# Reading a nanobody interface through its mutations

The target is an alpha-L-rhamnosidase C-terminal domain-containing protein from Companilactobacillus kimchii.

Target sequence: MVENIGGLSPIDPGYRKFKVVIPNDSRFSSSKLNYQSSNGLIKVNWKRVADKLMVQIHVPFNTTAQLIIKRKIKELGSGDYEFNV

Starting nanobody, numbered sequentially along the chain: QVKLEESGGGSVQTGGSLRLTCAASGRTFSLYSMGWFRQAPGKEREFVSGIDWDGELIGYADSVKGRFTISRDNAKNTVDLQMNSLKPEDTAIYYCAAQYGDDKGLTHGSFEYWGQGTQVTVSS

Predicted starting complex, target first:
């Protein structure tokens, strides 16, 4: 069973590939998620400031992420990303 | 098809700055996501930074975050990489890369078109 905590769930065992779903809820506010997987620390932070949604994601070395936001799907390699919508 | 040409490379001291520019010609630039990659001698080409076609998604490798800034100008058909606080380990050939659309992400394997590269050398 895939566990969906804060929009984070594994695609491959140990989160070698994982999925991040960002909620589309305009009432607010922010979220900070730090998840220590067996393949590294995953960070997913988002906040709504004015009419902008800011998302920051850290993808651990040798892992990949599938980011899902506003019906868009982005595949991200290891690194730090900012998505502003 | 799109054709990419890098410029702005050169030699600089540690702590210095350089601005790389990638000029795109051919097909409509505003439909392409853009990236910068680099390759040091004897090493594999590595991701440096990327920006999707509408500028909403920006990424940086851990080694450059906070020092490098990517930006794009769809009116001039360019993507720039401002490189500050340069270190000797930033020495490499820097390549501009492009992929059509925004649904493939910013991974190395998603980029279809590549420039010839521009050398950046950072001395102690």
């Amino acid at each position: 069973m895939v566990e969906n905590i804060g929009g984070l769930s594994p695609i491959d065992p140990g989160y070698r590939k994982f999925k991040v779903v960002i909620p589309n809820d305009s009432r607010f506010s922010s979220s900070k998620l730090n998840y220590q997987s067996s393949n590294g620390l995953i960070k997913v932070n988002w906040k709504r400031v004015a009419d902008k949604l800011m998302v920051q994601i850290h993808v651990p070395f040798n892992t990949t992420a599938q980011l899902i936001i506003k019906r868009k799907i982005k595949e991200l390699g290891s690194g730090d990303y900012e998505f502003n919508v | 098809q799109v054709k990419l040409e890098e410029s702005g490379g050169g030699s600089v001291q540690t702590g210095g700055s350089l601005r790389l520019t990638c000029a795109a010609s051919g097909r409509t630039f505003s439909l392409y996501s853009m990236g910068w990659f680099r390759q040091a001698p004897g090493k594999e080409r590595e991701f440096v930074s990327g920006i999707d076609w509408d500028g909403e998604l920006i990424g940086y490798a851990d080694s450059v975050k906070g020092r490098f800034t990517i930006s794009r100008d769809n009116a001039k058909n360019t993507v720039d990489l401002q490189m500050n606080s340069l270190k000797p380990e930033d020495t490499a050939i820097y390549y501009c890369a492009a992929q059509y659309g925004d649904d493939k992400g910013l991974t190395h394997g998603s980029f279809e078109y590549w420039g010839q590269g521009t050398q950046v050398t950072v001395s102690s």

Every structure and binding outcome here is a computational prediction, and none comes from an assay.

## The CDR2 and CDR3 loops

The binder's D103, in CDR3, only grazes target I73. What does D103V do?

Prediction: The variant is inferior by the score to the parent sequence, the best design so far. It has no reliable pose, and so faint a contact does not explain why. The parent keeps its aspartate.

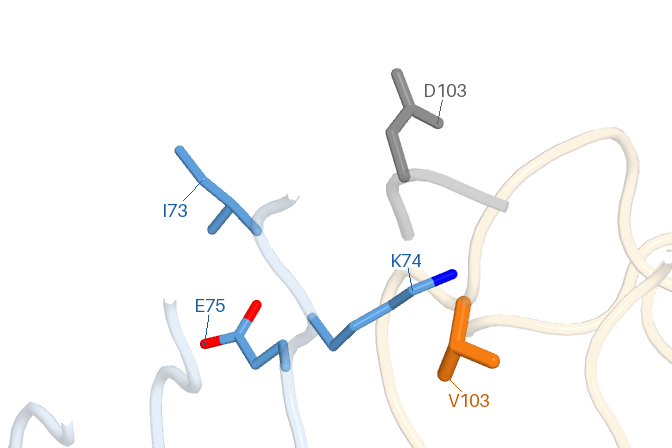
D103V overlaid on the parent's pose near target I73, K74 and E75, with the old side chain gray, the new one orange and target residues blue. In every panel, a dashed line is a polar contact in that particular model; the discussion ignores those that don't recur across predictions.

In CDR2, L57 nestles against the target's K74, L76, Y81 and F83. How does L57S fare?

Prediction: The modelled interface deteriorates sharply, and no convincing pose emerges. Serine is probably too small and polar to cover this largely hydrophobic patch, so leucine stays.

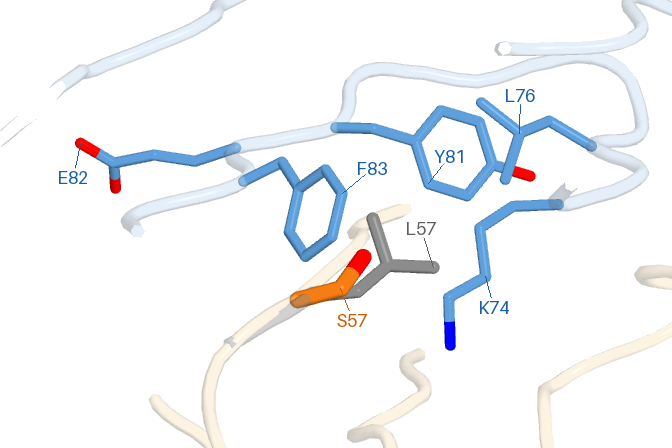
L57S overlaid on the parent's pose beside target K74, L76, Y81 and F83.

D52, also in CDR2, forms a salt bridge with target K74. What happens with D52S?

Prediction: The mutation is predicted to be tolerated, with no real gain, and is not carried forward. Serine makes no stable target contact. The binder's D54 and E56 also lose their salt bridges to target K72, and its L57 leaves target K74. These charge pairs seem dispensable, as solvent-exposed ones often are.

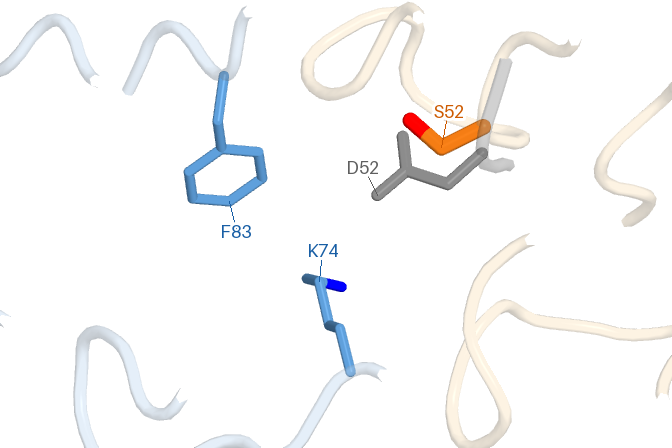
D52S with target K74 and F83.

The backbone of CDR2's I58 hydrogen-bonds to that of target E82. What comes of I58Y?

Prediction: By the model, this variant is less likely to bind, and its placement is uncertain. Tyrosine could make the same bond, but β-branched isoleucine may better hold the extended shape needed to pair with a strand. I58 remains.

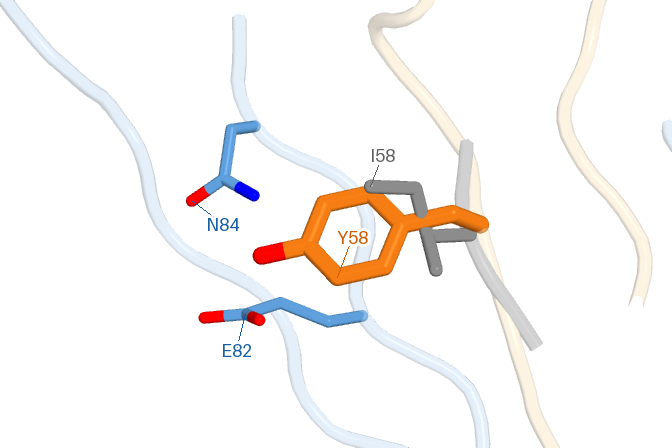
I58Y overlaid on the parent's pose near target E82 and N84.

Over in CDR3, K104 just brushes target E75. How does the model respond to K104Y?

Prediction: The mutation is predicted to be severely damaging and is dropped. No dependable pose is found, and lysine's marginal contact offers little explanation for so large an effect.

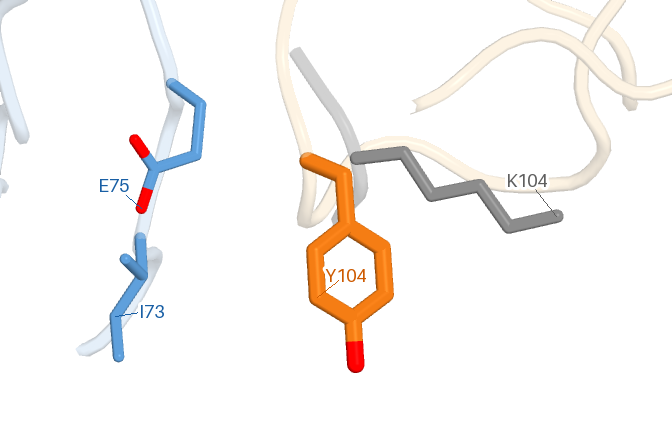
K104Y with target I73 and E75.

CDR3's L106 rests on target Y81 and makes a backbone hydrogen bond with target E75. What follows from L106R?

Prediction: The score rates it inferior, and the model cannot dock it with confidence. Arginine likely brings a charge to a spot better suited to a nonpolar group. The parent is unchanged.

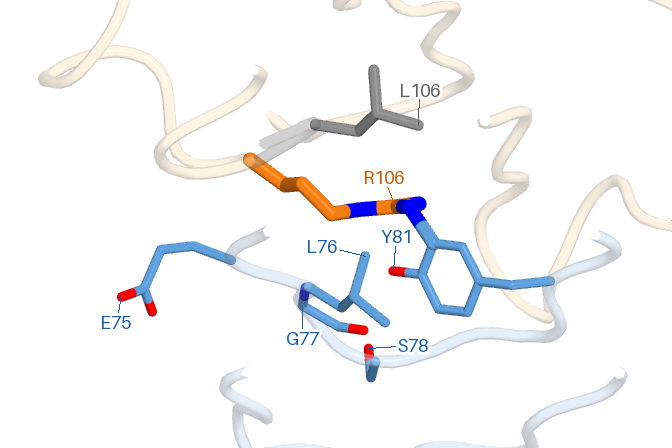
L106R with target E75, L76, G77, S78 and Y81.

The binder's L57 touches target K74 as well as L76, Y81 and F83. What is the effect of L57E?

Prediction: The variant is far less likely to bind, by the model, and lacks a credible pose. Glutamate could in principle pair with the lysine, but burying a charge against the nonpolar residues probably costs more. Leucine is retained.

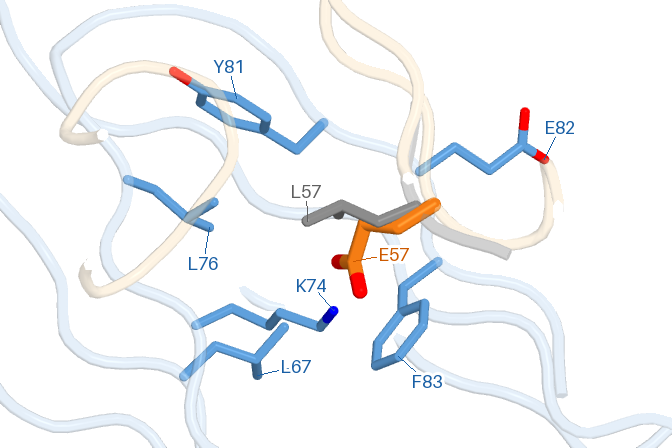
L57E overlaid on the parent's pose among target L67, K74, L76, Y81 and F83.

Back at the binder's D52, the salt-bridge partner of target K74, what does D52L bring?

Prediction: The modelled interface deteriorates, with no trustworthy pose, so D52 stays. Serine gives up the same charge without penalty, which suggests that the trouble is leucine's bulk or greasiness.

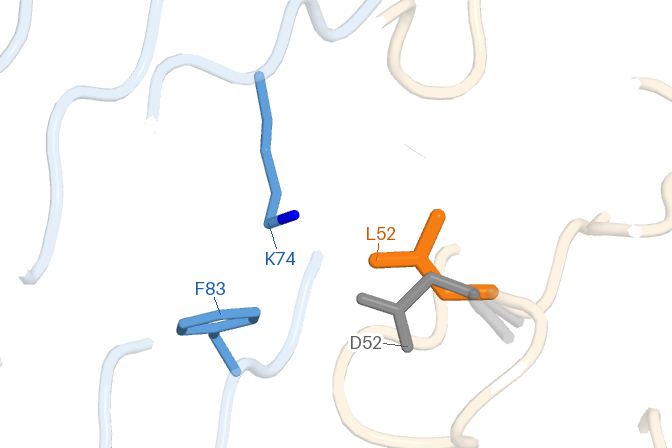
D52L with target K74 and F83.

CDR2's E56 forms a salt bridge with target K72, lies against target F83, N84 and V85, and hydrogen-bonds to N84 backbone to backbone. How does E56P turn out?

Prediction: Proline is predicted to be damaging and is not adopted. The pose is unresolved. Proline has no amide hydrogen and restricts the backbone, either of which could upset pairing with the target strand.

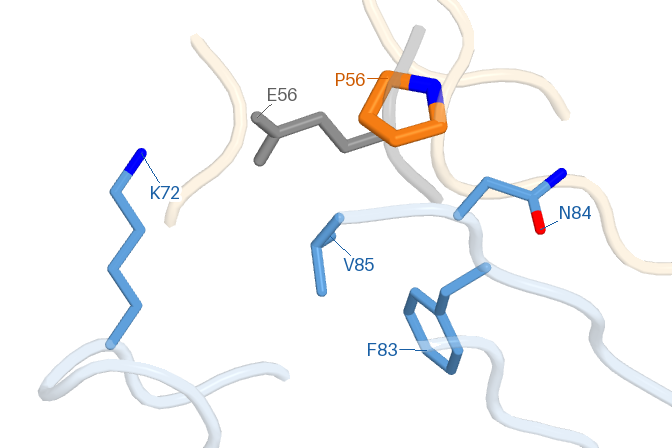
E56P with target K72, F83, N84 and V85.

What about L57T, at the binder leucine that covers target K74, L76, Y81 and F83?

Prediction: It is markedly inferior by the score, again without a settled pose, and is discarded. Taken with serine and glutamate, threonine suggests that this patch needs both leucine's reach and its nonpolar character.

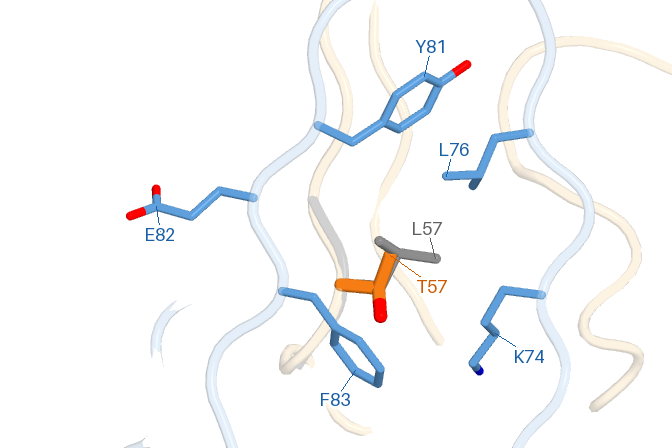
L57T overlaid on the parent's pose beside target K74, L76, Y81 and F83.

The binder's L106 meets the ring of target Y81 and the backbone of target E75. What does L106F do?

Prediction: The score is essentially level, so the parent keeps leucine. The pose shifts, with phenylalanine lying on target K74 and F83 while keeping the E75 backbone bond. Binder D52 gains a salt bridge to target K72, and binder L57 reaches target K72 and V85. Meanwhile, binder E56 loses its links to target K72 and F83 and its backbone bond to N84. The gains and losses appear to cancel.

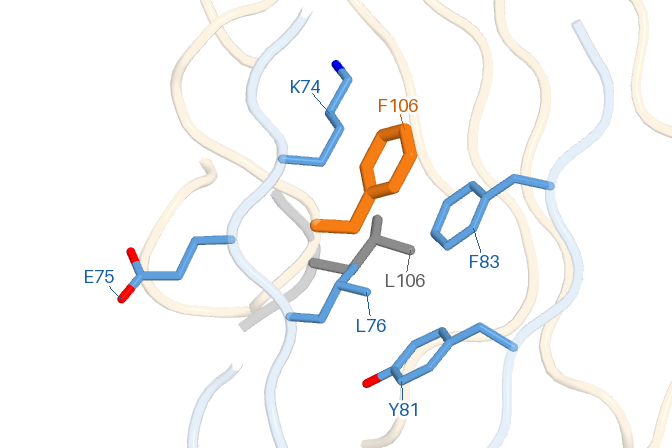
L106F with target K74, E75, L76, Y81 and F83.

Binder E56 pairs with target K72, touches target F83 through V85 and bonds to the N84 backbone. What happens with E56S?

Prediction: The modelled interface improves greatly, and this variant becomes the parent sequence. Serine keeps the F83 contact and the N84 backbone bond. Target K72 now pairs with binder D102 instead of D54 and residue 56, and binder L57 loses touch with target L76. A small, neutral side chain may let the backbones pair without the cost of confining a long, charged one.

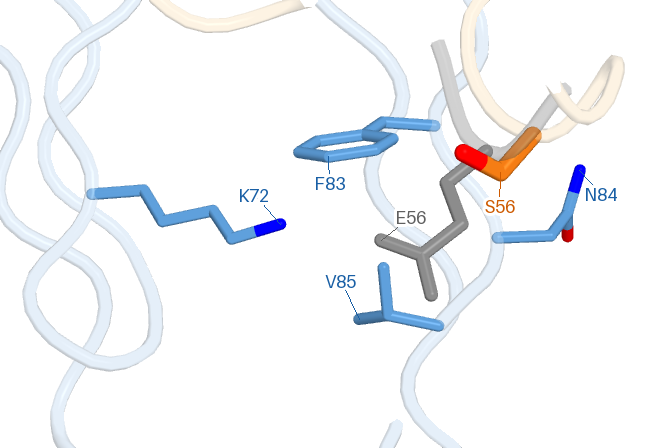
E56S with target K72, F83, N84 and V85.

The binder's new S56 sits on target F83 and bonds to the backbone of target N84. How does S56T compare?

Prediction: Threonine is inferior to serine by the score, so S56 stays. It preserves both interactions and adds packing against N84, so lost contacts are not the explanation. The extra methyl group may fit awkwardly.

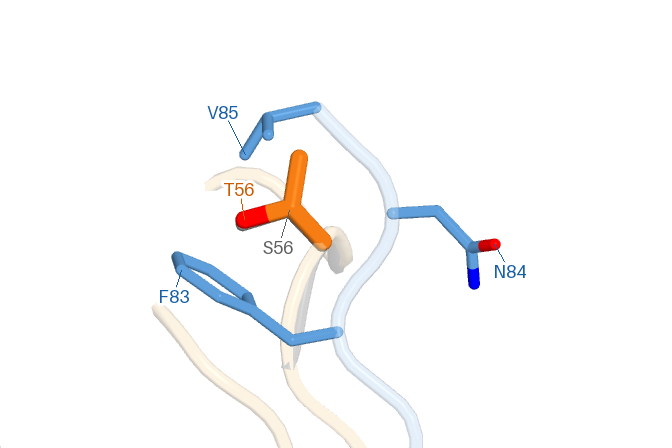
S56T with target F83, N84 and V85.

CDR3's K104 still makes only glancing contact with target E75. What comes of K104H?

Prediction: Histidine is predicted to be tolerated but no better, and lysine remains. The contact with E75 is just as faint. A full positive charge seems unnecessary here, so tyrosine's problem may lie in its larger ring.

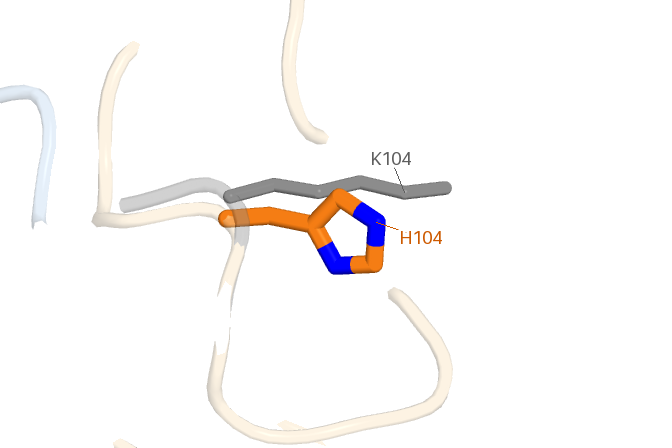
K104H, with no target residue close enough to be drawn.

## Around the target's G77–S78 turn

CDR3's T107 leans on target E75 and L76, just before the turn. How does T107F fare?

Prediction: The model finds this variant much less likely to bind and gives it no firm pose. A broad, rigid ring may not fit against the strand here. The parent is unchanged.

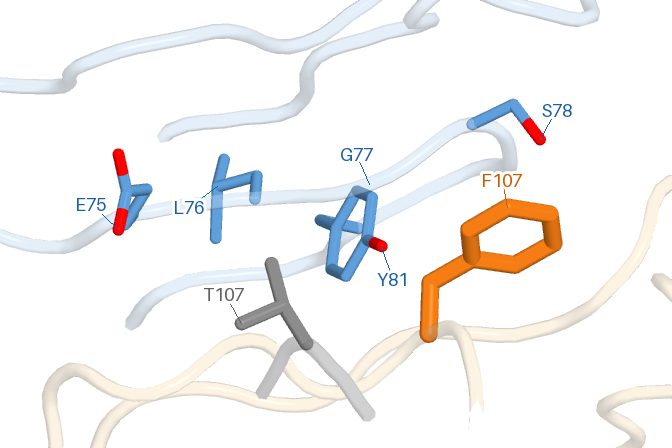
T107F with target E75, L76, G77, S78 and Y81.

On the far side of the turn, target D80 and Y81 lightly touch CDR2's G59. What is the effect of G59K?

Prediction: The mutation is predicted to be highly damaging and is set aside. No well-defined pose results. G59 sits between binder I58 and Y60, which both bond to the target's backbone, so a side chain might push the paired strands apart.

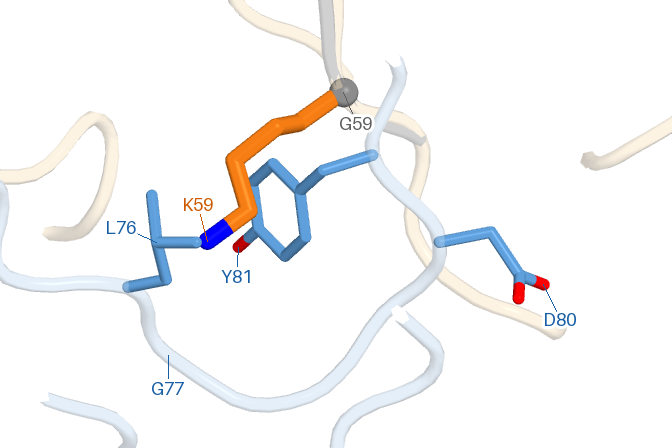
G59K overlaid on the parent's pose near target L76, G77, D80 and Y81.

Returning to the binder's T107 and its contacts with target E75 and L76, what does T107L do?

Prediction: Leucine is far superior by the score and joins S56 in the parent sequence. It packs against target T64 and E75 and makes a backbone hydrogen bond with E75. The binder's L106 gains a backbone bond to target G77, its H108 settles on G77, and its L57 regains target L76. Binder D102 gives up its salt bridges to target K72 and K74. Longer than threonine and more flexible than phenylalanine, leucine plausibly seats CDR3 more closely along the strand.

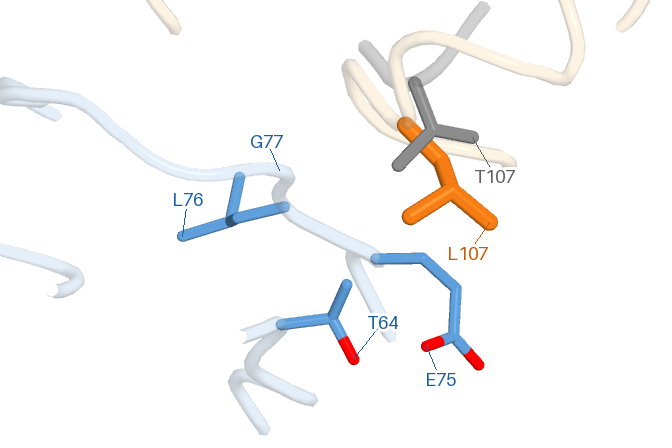
T107L with target T64, E75, L76 and G77.

Binder L107 now lies against target T64 and E75 and bonds to the E75 backbone. What follows from L107G?

Prediction: The modelled interface deteriorates, so leucine is kept. Glycine merely skims target G77 and Y81. Binder D102 recovers its salt bridge to target K72, but binder L57 and H108 lose target L76 and G77, respectively, and the binder's framework K65 loses a salt bridge to target D80. The leucine side chain appears to steady contacts well beyond its own.

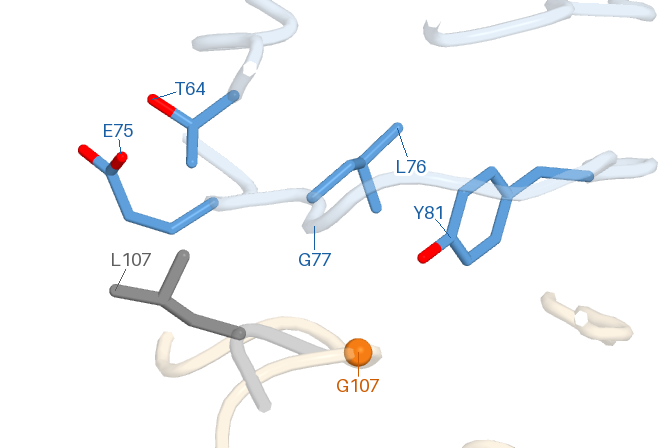
L107G with target T64, E75, L76, G77 and Y81.

Binder G59 remains in light contact with target D80 and Y81. How does G59D turn out?

Prediction: By the model, binding becomes far less likely, with no clear pose, and glycine stays. Repulsion from D80 could contribute, but lysine also does badly here. Limited room, or a backbone shape that suits glycine, would explain both results.

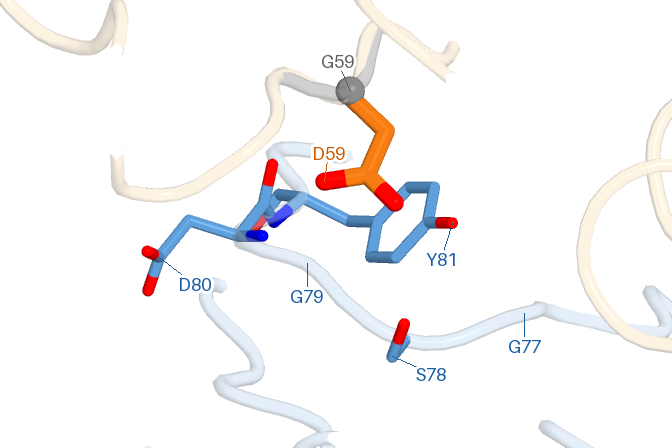
G59D overlaid on the parent's pose near target G77, S78, G79, D80 and Y81.

## What this target wants from a binder

The best design overall is E56S/T107L, which is far superior to the start by the score and has a confidently predicted interface.

Its sequence: QVKLEESGGGSVQTGGSLRLTCAASGRTFSLYSMGWFRQAPGKEREFVSGIDWDGSLIGYADSVKGRFTISRDNAKNTVDLQMNSLKPEDTAIYYCAAQYGDDKGLLHGSFEYWGQGTQVTVSS

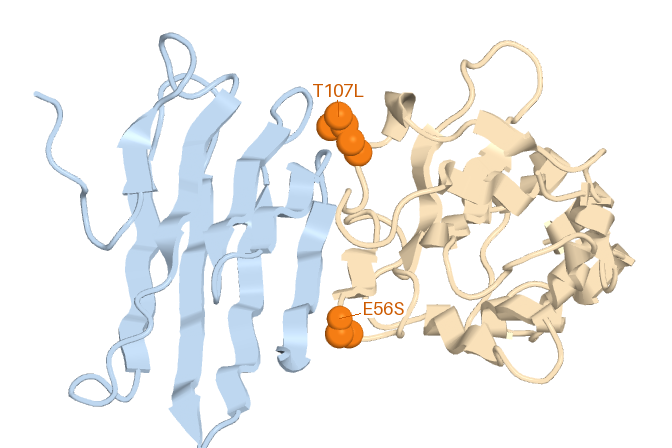
The whole final complex, with the target pale blue, the binder pale orange and the side chains changed by E56S/T107L as orange spheres.

The predictions favor backbone pairing along the target strands on either side of the G77–S78 turn. On one side, binder S56, I58 and Y60 bond to target N84, E82 and D80, respectively. On the other, binder K104, L106 and L107 bond to target E75, and L106 also reaches G77. At the turn, binder H108 hydrogen-bonds to the backbone of target S78 and to target Y81.

Nonpolar side chains complete the modelled fit. Binder position 57 favors leucine over the target's K74, L76, Y81 and F83. Position 107 favors leucine against target T64 and E75, ahead of threonine, phenylalanine or glycine. Position 106 accepts leucine or phenylalanine. In CDR2, the predictions prefer a small serine at 56, isoleucine at 58 and glycine at 59.

Salt bridges seem to matter less. The final binder pairs D52 with target K74 and K65 with target D80, but serine is tolerated at 52, and both advantageous mutations shed charge pairs.

On the binder, the predictions argue against small polar or acidic residues at 57, proline or threonine at 56, either charge at 59, arginine at 106, leucine at 52, valine at 103 and tyrosine at 58 or 104. They also favor caution at positions that scarcely touch the target, since mutations at 59 and 104 can be among the most damaging.